The starting design was a 76-residue helical minibinder directed against a SET domain-containing protein from Alphaproteobacteria. All structures and binding effects described here were computed, not measured.

Target sequence: MPKHPFRIGRATTGLGLFATEEIPKGVRVFEYTGKIITNEEADAMPGKPRYLYDLNKTHTLDGSPRSNVGRYANHSCAPNGIIYVYGGRIWVKSLRKILPGEEITYDYGNSYFDAFIGKENCLCPKCTARRAKAKKGA

Starting binder sequence: QTEEEFIKRFESTGQGKHYKKMIKSFSKKDRKILIKRKQKWLDFYRKEYKKNGDEKGVYMNAIVMLLFIIKEAKKP

Backbone model:
Amino acid sequence: MPKHPFRIGRATTGLGLFATEEIPKGVRVFEYTGKIITNEEADAMPGKPRYLYDLNKTHTLDGSPRSNVGRYANHSCAPNGIIYVYGGRIWVKSLRKILPGEEITYDYGNSYFDAFIGKENCLCPKCTARRAKAKKGA
Amino acid sequence: QTEEEFIKRFESTGQGKHYKKMIKSFSKKDRKILIKRKQKWLDFYRKEYKKNGDEKGVYMNAIVMLLFIIKEAKKP
Repeated sequence: MPKHPFRIGRATTGLGLFATEEIPKGVRVFEYTGKIITNEEADAMPGKPRYLYDLNKTHTLDGSPRSNVGRYANHSCAPNGIIYVYGGRIWVKSLRKILPGEEITYDYGNSYFDAFIGKENCLCPKCTARRAKAKKGA
Repeated sequence: QTEEEFIKRFESTGQGKHYKKMIKSFSKKDRKILIKRKQKWLDFYRKEYKKNGDEKGVYMNAIVMLLFIIKEAKKP
């Protein structure tokens, strides 16, 4: 099996992706994979689909298969990765050097969460640590 | 003020940049089709938000993304 510079592990919010070796800044760390479906198929899906990404005017990527490691990458307000769409494929690219043991994260675009709820309810490690510090300094 | 702030925040993400670039390449006809598609989902998520509340911001995240997409598609 191909060797990846990451593993699935336990985070405070459940499962997460963690670097197993140093990852340089600016590289494609992993692909957000899935089933390519038509936009019509995507719009007809029952329930509340959560892993859909529009690719173009005709097709959508459905990232719901468990083989998609992107399902395990958690949100952060101060991420070390970013969604990068290239060649009709979705990647997470490193924003900075990622050290072994660091959790690999990207910003889900939780604008409601950041602006309305505030960082008080964000469960990422940065926001949790900030809240802990603020309580001590009050 | 809040919707504009949310949309601006989303625009700066990798997802927001993708949608902006993709939509910019669309014809007027394709933008109209996209608006229709996303309005249906926006209406659905607003109903779900009102009915069920919003644990962990899942519905509101979808609403903000959809509002951004529609706004971008309506640009000249």

The binder's first helix lay against the target's 107–115 segment, with binder R9 forming salt bridges to target D107 and D114. Its second helix followed the target strand carrying Y53 and D54. On the third, binder D30, R37 and K38 paired with target K57, D43 and D54, respectively. The fourth reached target K48, N110 and Y112.

## Candidate 1: Q15R

Our model suggested that Q15R left recognition of the target about the same. Arginine still rested on target Y53 but traded glutamine's hydrogen bond to the target Y108 backbone for bonds to the P49 and L52 backbone. Binder R9 also came near the like-charged target K119. Gains and losses may have cancelled, and the starting design remained the current lead.

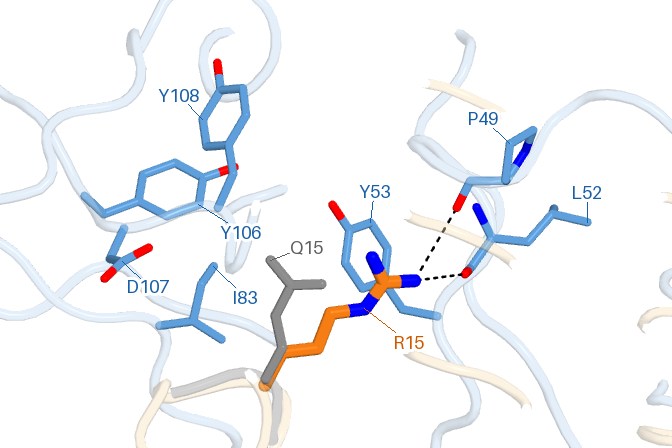
Q15R near target P49, L52, Y53 and Y108, with the old side chain gray, the new one orange and target residues blue. The close-ups each come from a single predicted structure, whose polar contacts are dashed; the discussion ignores those that don't recur across predictions.

## Candidate 2: V58R

With V58R applied, binding was predicted to go up. Valine had made no lasting contact, whereas arginine reached target K48 and hydrogen-bonded to its backbone, and binder E48 gained a salt bridge to the same lysine. These additions apparently outweighed the nearby positive charge of target R50 and the loss of binder Q15's bond to target Y108. V58R was carried forward.

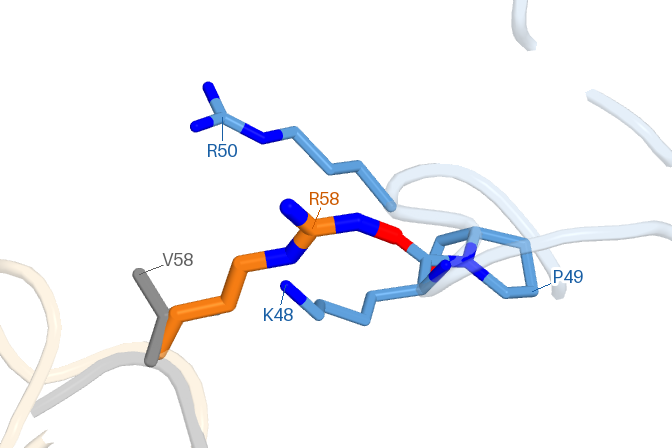
V58R beside target K48, P49 and R50.

## Candidate 3: Y19R

Set against the current lead, Y19R was inferior in predicted binding. Tyrosine had lain against target D54 and hydrogen-bonded to it; arginine formed a salt bridge instead. Binder F44 and E48 lost touch with target K48, though other contacts appeared, so the cause was unclear. Complementary charge alone was not enough, and the mutation was dropped.

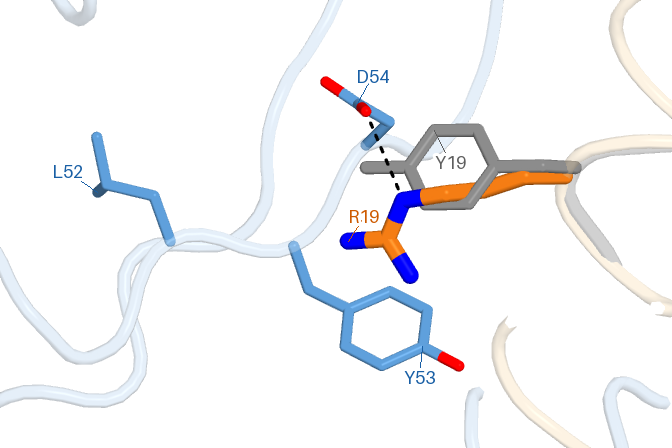
Y19R with target L52, Y53 and D54.

## Candidate 4: K17E+M60N+I63V

When K17E+M60N+I63V was introduced, modelled binding weakened. Binder M60 had packed against target F113 and K17 had grazed target I82, but none of the new residues held a contact. Losing methionine's nonpolar surface beside an aromatic ring was a plausible cause, though it was not isolated. The lead was unchanged.

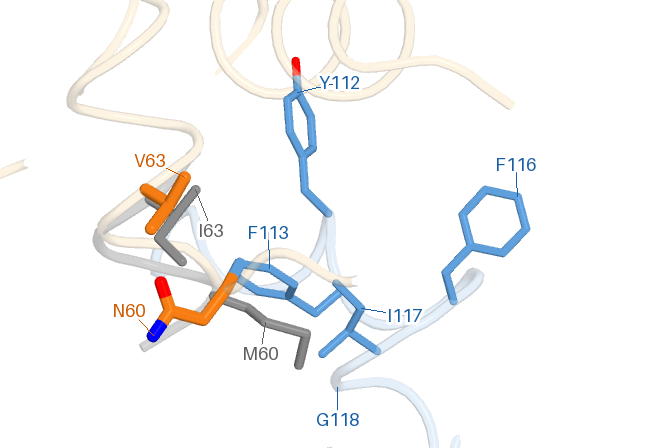
M60N+I63V near target Y112, F113 and F116.

## Candidate 5: M22Q

The predicted affinity conferred by M22Q trailed that of the current lead by a wide margin. Methionine had rested on target D54 and N56. Glutamine kept N56 and bonded to the target L55 backbone but left D54, while binder H18 lost target L55 and binder E48 lost target K48. A polar amide seemed a poor substitute for nonpolar packing here, and it was not retained.

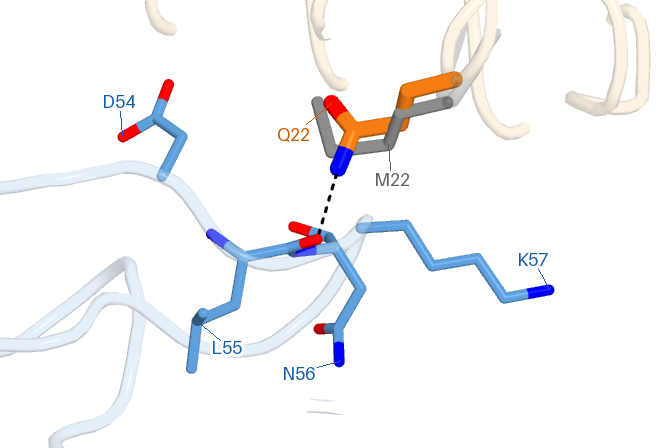
M22Q against target D54, L55 and N56.

## Candidate 6: M22L

Per the model, binding after M22L moved downward. Leucine touched target D54, L55 and N56, but the binder shifted, gaining some contacts while losing those between binder H18 and target L55 and between binder Y59 and target K48. Nonpolar character alone appeared insufficient; methionine's flexible, unbranched shape may also have mattered. M22 stayed.

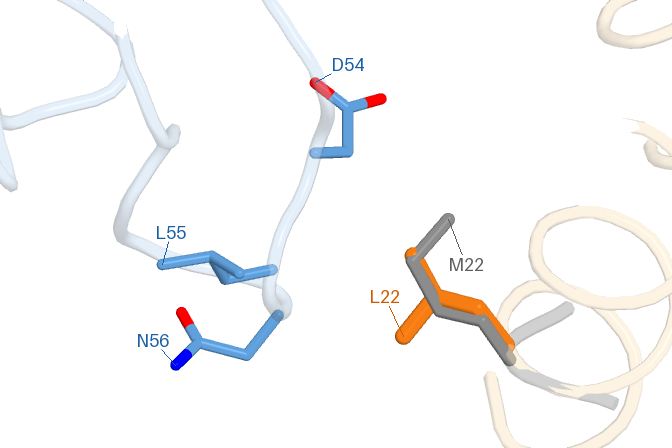
M22L against target D54, L55 and N56.

## Candidate 7: F6V+G14Y+W41L

Our model suggested that F6V+G14Y+W41L severely hindered recognition, and it could not place the binder reliably. The mutations removed aromatic rings that had met target F116 (binder F6) and target D43 and P49 (binder W41), and added bulk where binder G14 had skimmed target I82 and I83. Their effects could not be separated, and none was kept.

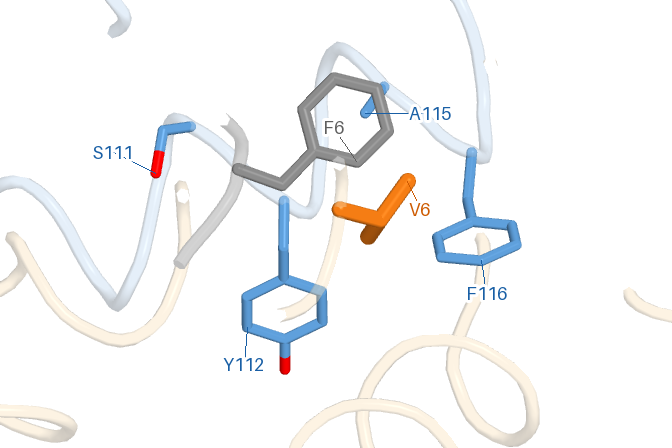
F6V near target S111, Y112, A115 and F116.

## Candidate 8: F10W+R37K+Y49E

With F10W+R37K+Y49E applied, predicted binding fell sharply, leaving no dependable arrangement of the complex. In the lead, binder R37 had contacted target N39 and paired with D43, binder F10 had only brushed target Y108 and G109, and binder Y49 had no steady partner. R37K disturbed the most substantial interaction, but this candidate alone could not assign blame. The lead stood.

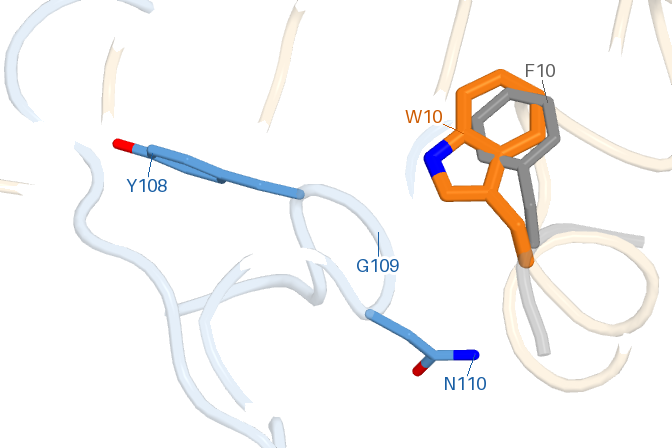
F10W beside target Y108, G109 and N110.

## Candidate 9: Y45R

Compared with the current lead, Y45R was about equal in predicted binding. Arginine lay against target K48 as tyrosine had, although binder E48 lost its salt bridge to that lysine. Either long side chain seemed able to supply the packing. Y45 was retained.

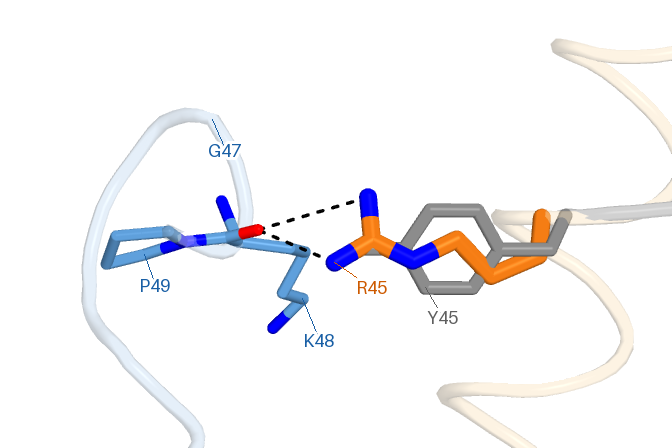
Y45R near target G47, K48 and P49.

## Candidate 10: Q15L+Y19S+E55D

When Q15L+Y19S+E55D was introduced, modelled binding weakened greatly. Binder L15 extended its packing from target Y53 to I83 and I90, and binder D55 formed a salt bridge with target R50, but binder S19 lost tyrosine's hold on target D54. The binder also shifted, so the new contacts may have reflected a less favorable placement. The set was discarded.

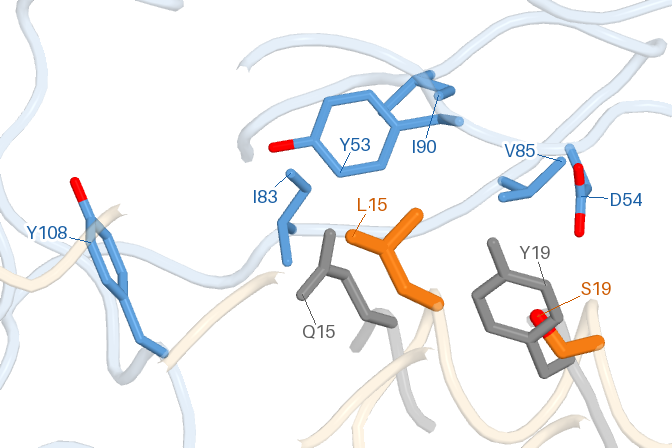
Q15L+Y19S with target Y53, D54, I83 and I90.

## Candidate 11: G14E

The predicted affinity conferred by G14E fell far short of the current lead's, and the binder's position became uncertain. Glycine had sat just against target I82 and I83. The result suggested little room for a large side chain, particularly a charged one beside isoleucines, and was consistent with the earlier candidate containing G14Y. Glycine stayed.

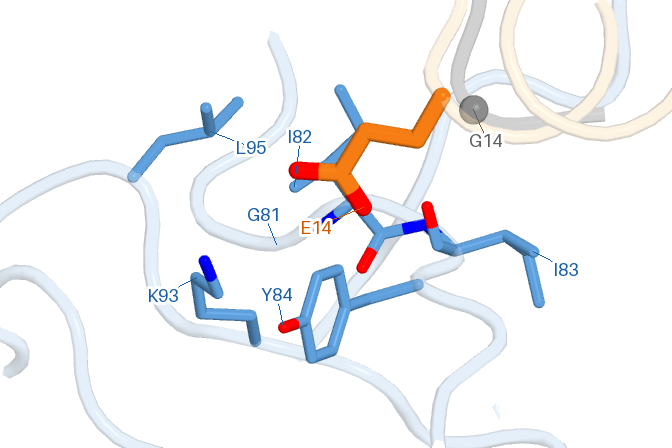
G14E laid onto the earlier design's pose, near target I82, I83 and Y84.

## Candidate 12: Q15R

Per the model, binding after Q15R, now combined with V58R, moved upward. Arginine kept the packing on target Y53 and added a hydrogen bond to the target L52 backbone. Glutamine had already lost its bond to target Y108 in this lead, which may explain why a previously even trade became a gain. Q15R was carried forward.

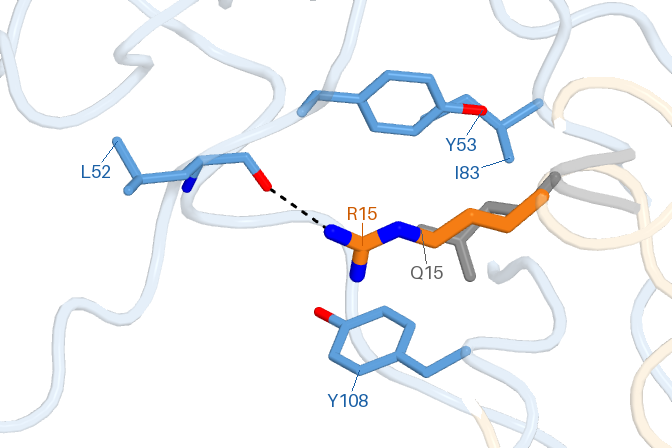
Q15R with target L52, Y53 and Y108.

## Candidate 13: Y19N+W41K+G57L

Our model suggested that Y19N+W41K+G57L enhanced recognition. Binder L57 packed against target Y112 and F116, which glycine had not engaged, and binder V64 also reached Y112. Binder K41 gave up tryptophan's contact with target P49 but held D43 through its backbone. Binder N19 only grazed target D54, and binder R58 lost its bond to target K48. The new hydrophobic packing was a plausible source of the gain, though it was not isolated. All three mutations entered the lead.

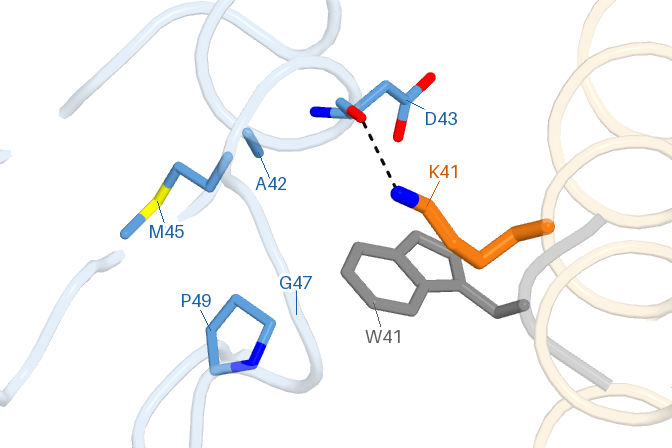
W41K near target D43, M45 and P49.

## Candidate 14: R9L+R37K+L57G

With R9L+R37K+L57G applied, predicted binding dropped steeply and no credible pose emerged. Leucine could not replace binder R9's salt bridges to target D107 and D114, glycine removed the side chain lying on target Y112 and F116, and R37K altered the partner of target D43. Any of these could have contributed. The lead was unchanged.

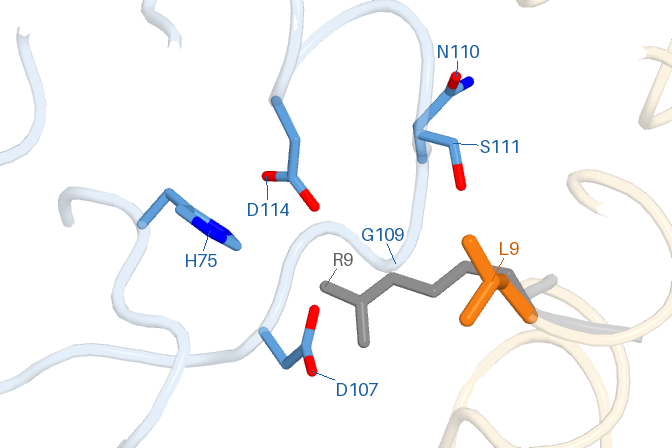
R9L laid onto the earlier design's pose, near target D107, S111 and D114.

## Candidate 15: R15Q+K41W+L57G

Set against the current lead, R15Q+K41W+L57G was inferior in predicted binding. These reversions restored binder W41's contact with target P49 but removed the bond to the target L52 backbone and the packing on target Y112 and F116. Binder R9 also lost target D114. The result supported keeping R15, K41 and L57 as a group.

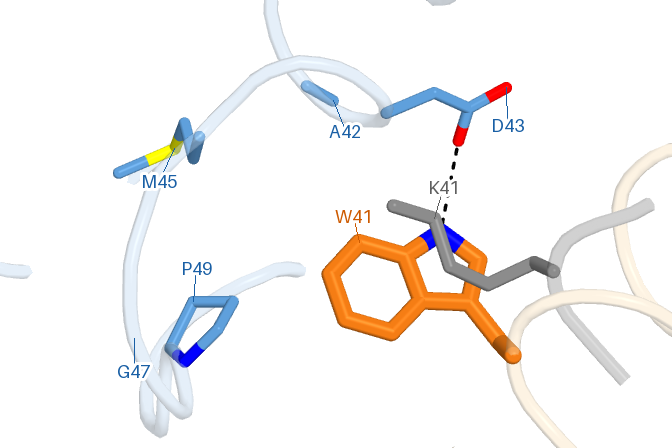
K41W near target D43, M45 and P49.

## Candidate 16: R37K

When R37K was introduced alone, modelled binding weakened drastically, and the complex could not be predicted with confidence. Lysine preserved the charge but lacked arginine's reach and flat, multi-donor guanidinium group, which probably suited target N39 and D43. This mutation could by itself have accounted for the outcomes of candidates 8 and 14. R37 stayed.

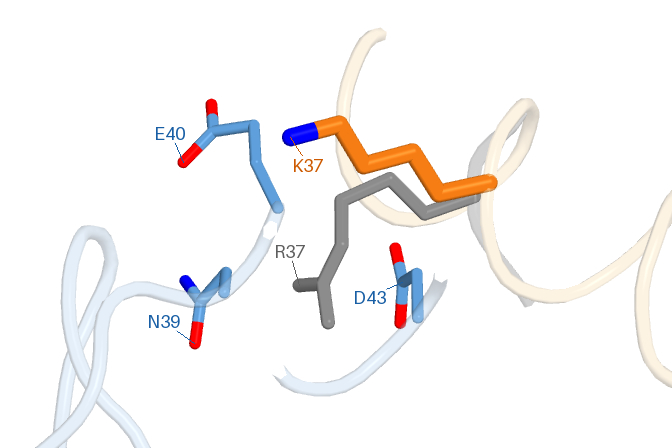
R37K laid onto the earlier design's pose, beside target N39, E40 and D43.

## Candidate 17: K41M+R58N+V64A

The predicted affinity conferred by K41M+R58N+V64A lay far below that of the current lead. Binder M41 touched target D43 without lysine's hydrogen bond, and binder A64 lost valine's contact with target Y112. Binder N58 removed a like charge near target R50 but made only glancing contacts. The binder shifted, parting its F26 from target N56 and its Y45 from target K48. The losses probably accumulated, and the set was dropped.

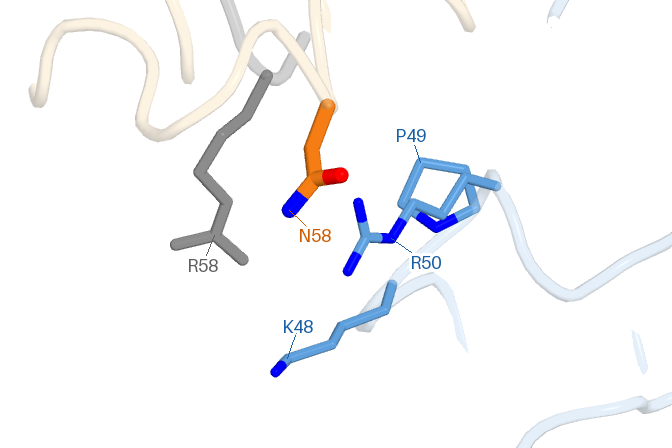
R58N near target K48, P49 and R50, with the old binder laid onto the new pose.

## Candidate 18: K17F

Per the model, binding after K17F moved sharply downward. Lysine had lightly touched target I82; in the variant, the binder was repositioned and F17 made a backbone hydrogen bond with target N110. Binder F6 lost target S111 and Y112, and binder R9 lost target D114. The aromatic side chain seemed to favor a placement that cost the first helix its hold. K17 was retained.

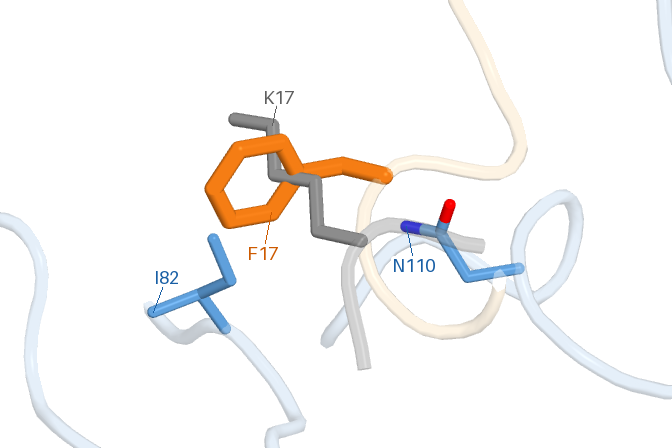
K17F with target I82 and N110.

## Candidate 19: S12K+H18S+Y49M

Our model suggested that S12K+H18S+Y49M enhanced recognition. Binder positions 12 and 49 had no steady target contact before or after. At binder position 18, serine kept histidine's contact with target V85 and hydrogen-bonded to the V85 backbone instead of the D54 backbone. A small hydroxyl side chain may have fitted that strand better, but indirect effects of the other mutations could not be excluded. All three were carried forward.

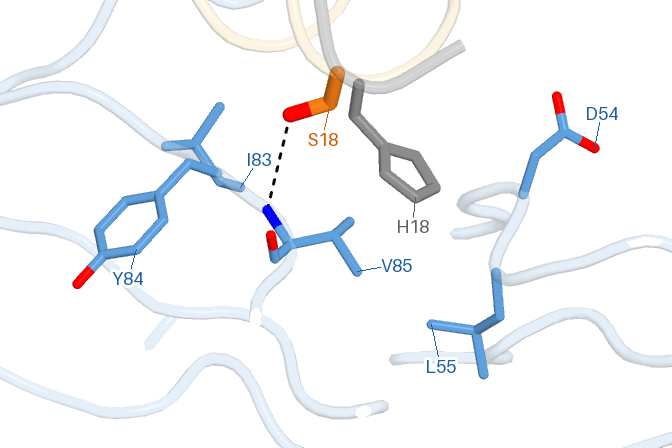
H18S with target D54, Y84 and V85.

## The final design

Candidate 19 was the best overall, with a confidently modelled interface and predicted binding far better than that of the starting design. It carried S12K+Q15R+H18S+Y19N+W41K+Y49M+G57L+V58R.

Final binder sequence: QTEEEFIKRFEKTGRGKSNKKMIKSFSKKDRKILIKRKQKKLDFYRKEMKKNGDEKLRYMNAIVMLLFIIKEAKKP

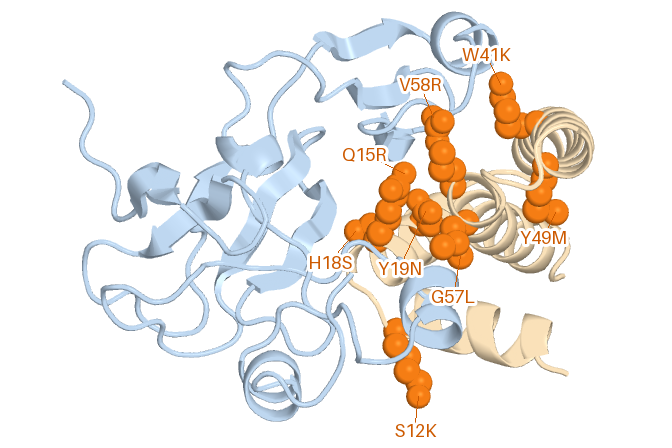
The whole final complex, with the target pale blue, the binder pale orange and side chains that differ from the start as orange spheres.

## What the target favored

The predictions favored positive binder residues facing the target's aspartates: R37 at D43, where lysine did not substitute, and R9 at D107 and D114. The salt bridges from binder K38 to target D54 and from binder D30 to target K57 persisted but were never varied. Along the target's strands, the model favored binder R15 bonding to the L52 backbone and a flexible, nonpolar M22 over D54 and N56. Binder S18 and K41 offered further hydrogen bonds to the target backbone at V85 and D43, although each arrived as part of a set.

The target's hydrophobic patch around Y112 and F116 was best served by nonpolar side chains at binder positions 6, 57 and 60, again judged from combined mutations. Near target K48, binder position 45 accepted tyrosine or arginine, and arginine was preferred to valine at position 58, though it held no steady contact in the final complex.

The predictions argued against replacing binder G14 with a large residue, and against R37K, K17F, Y19R, M22Q and M22L. They also cautioned against valuing a new contact in isolation, since several candidates gained one while the binder shifted into a placement with weaker predicted binding.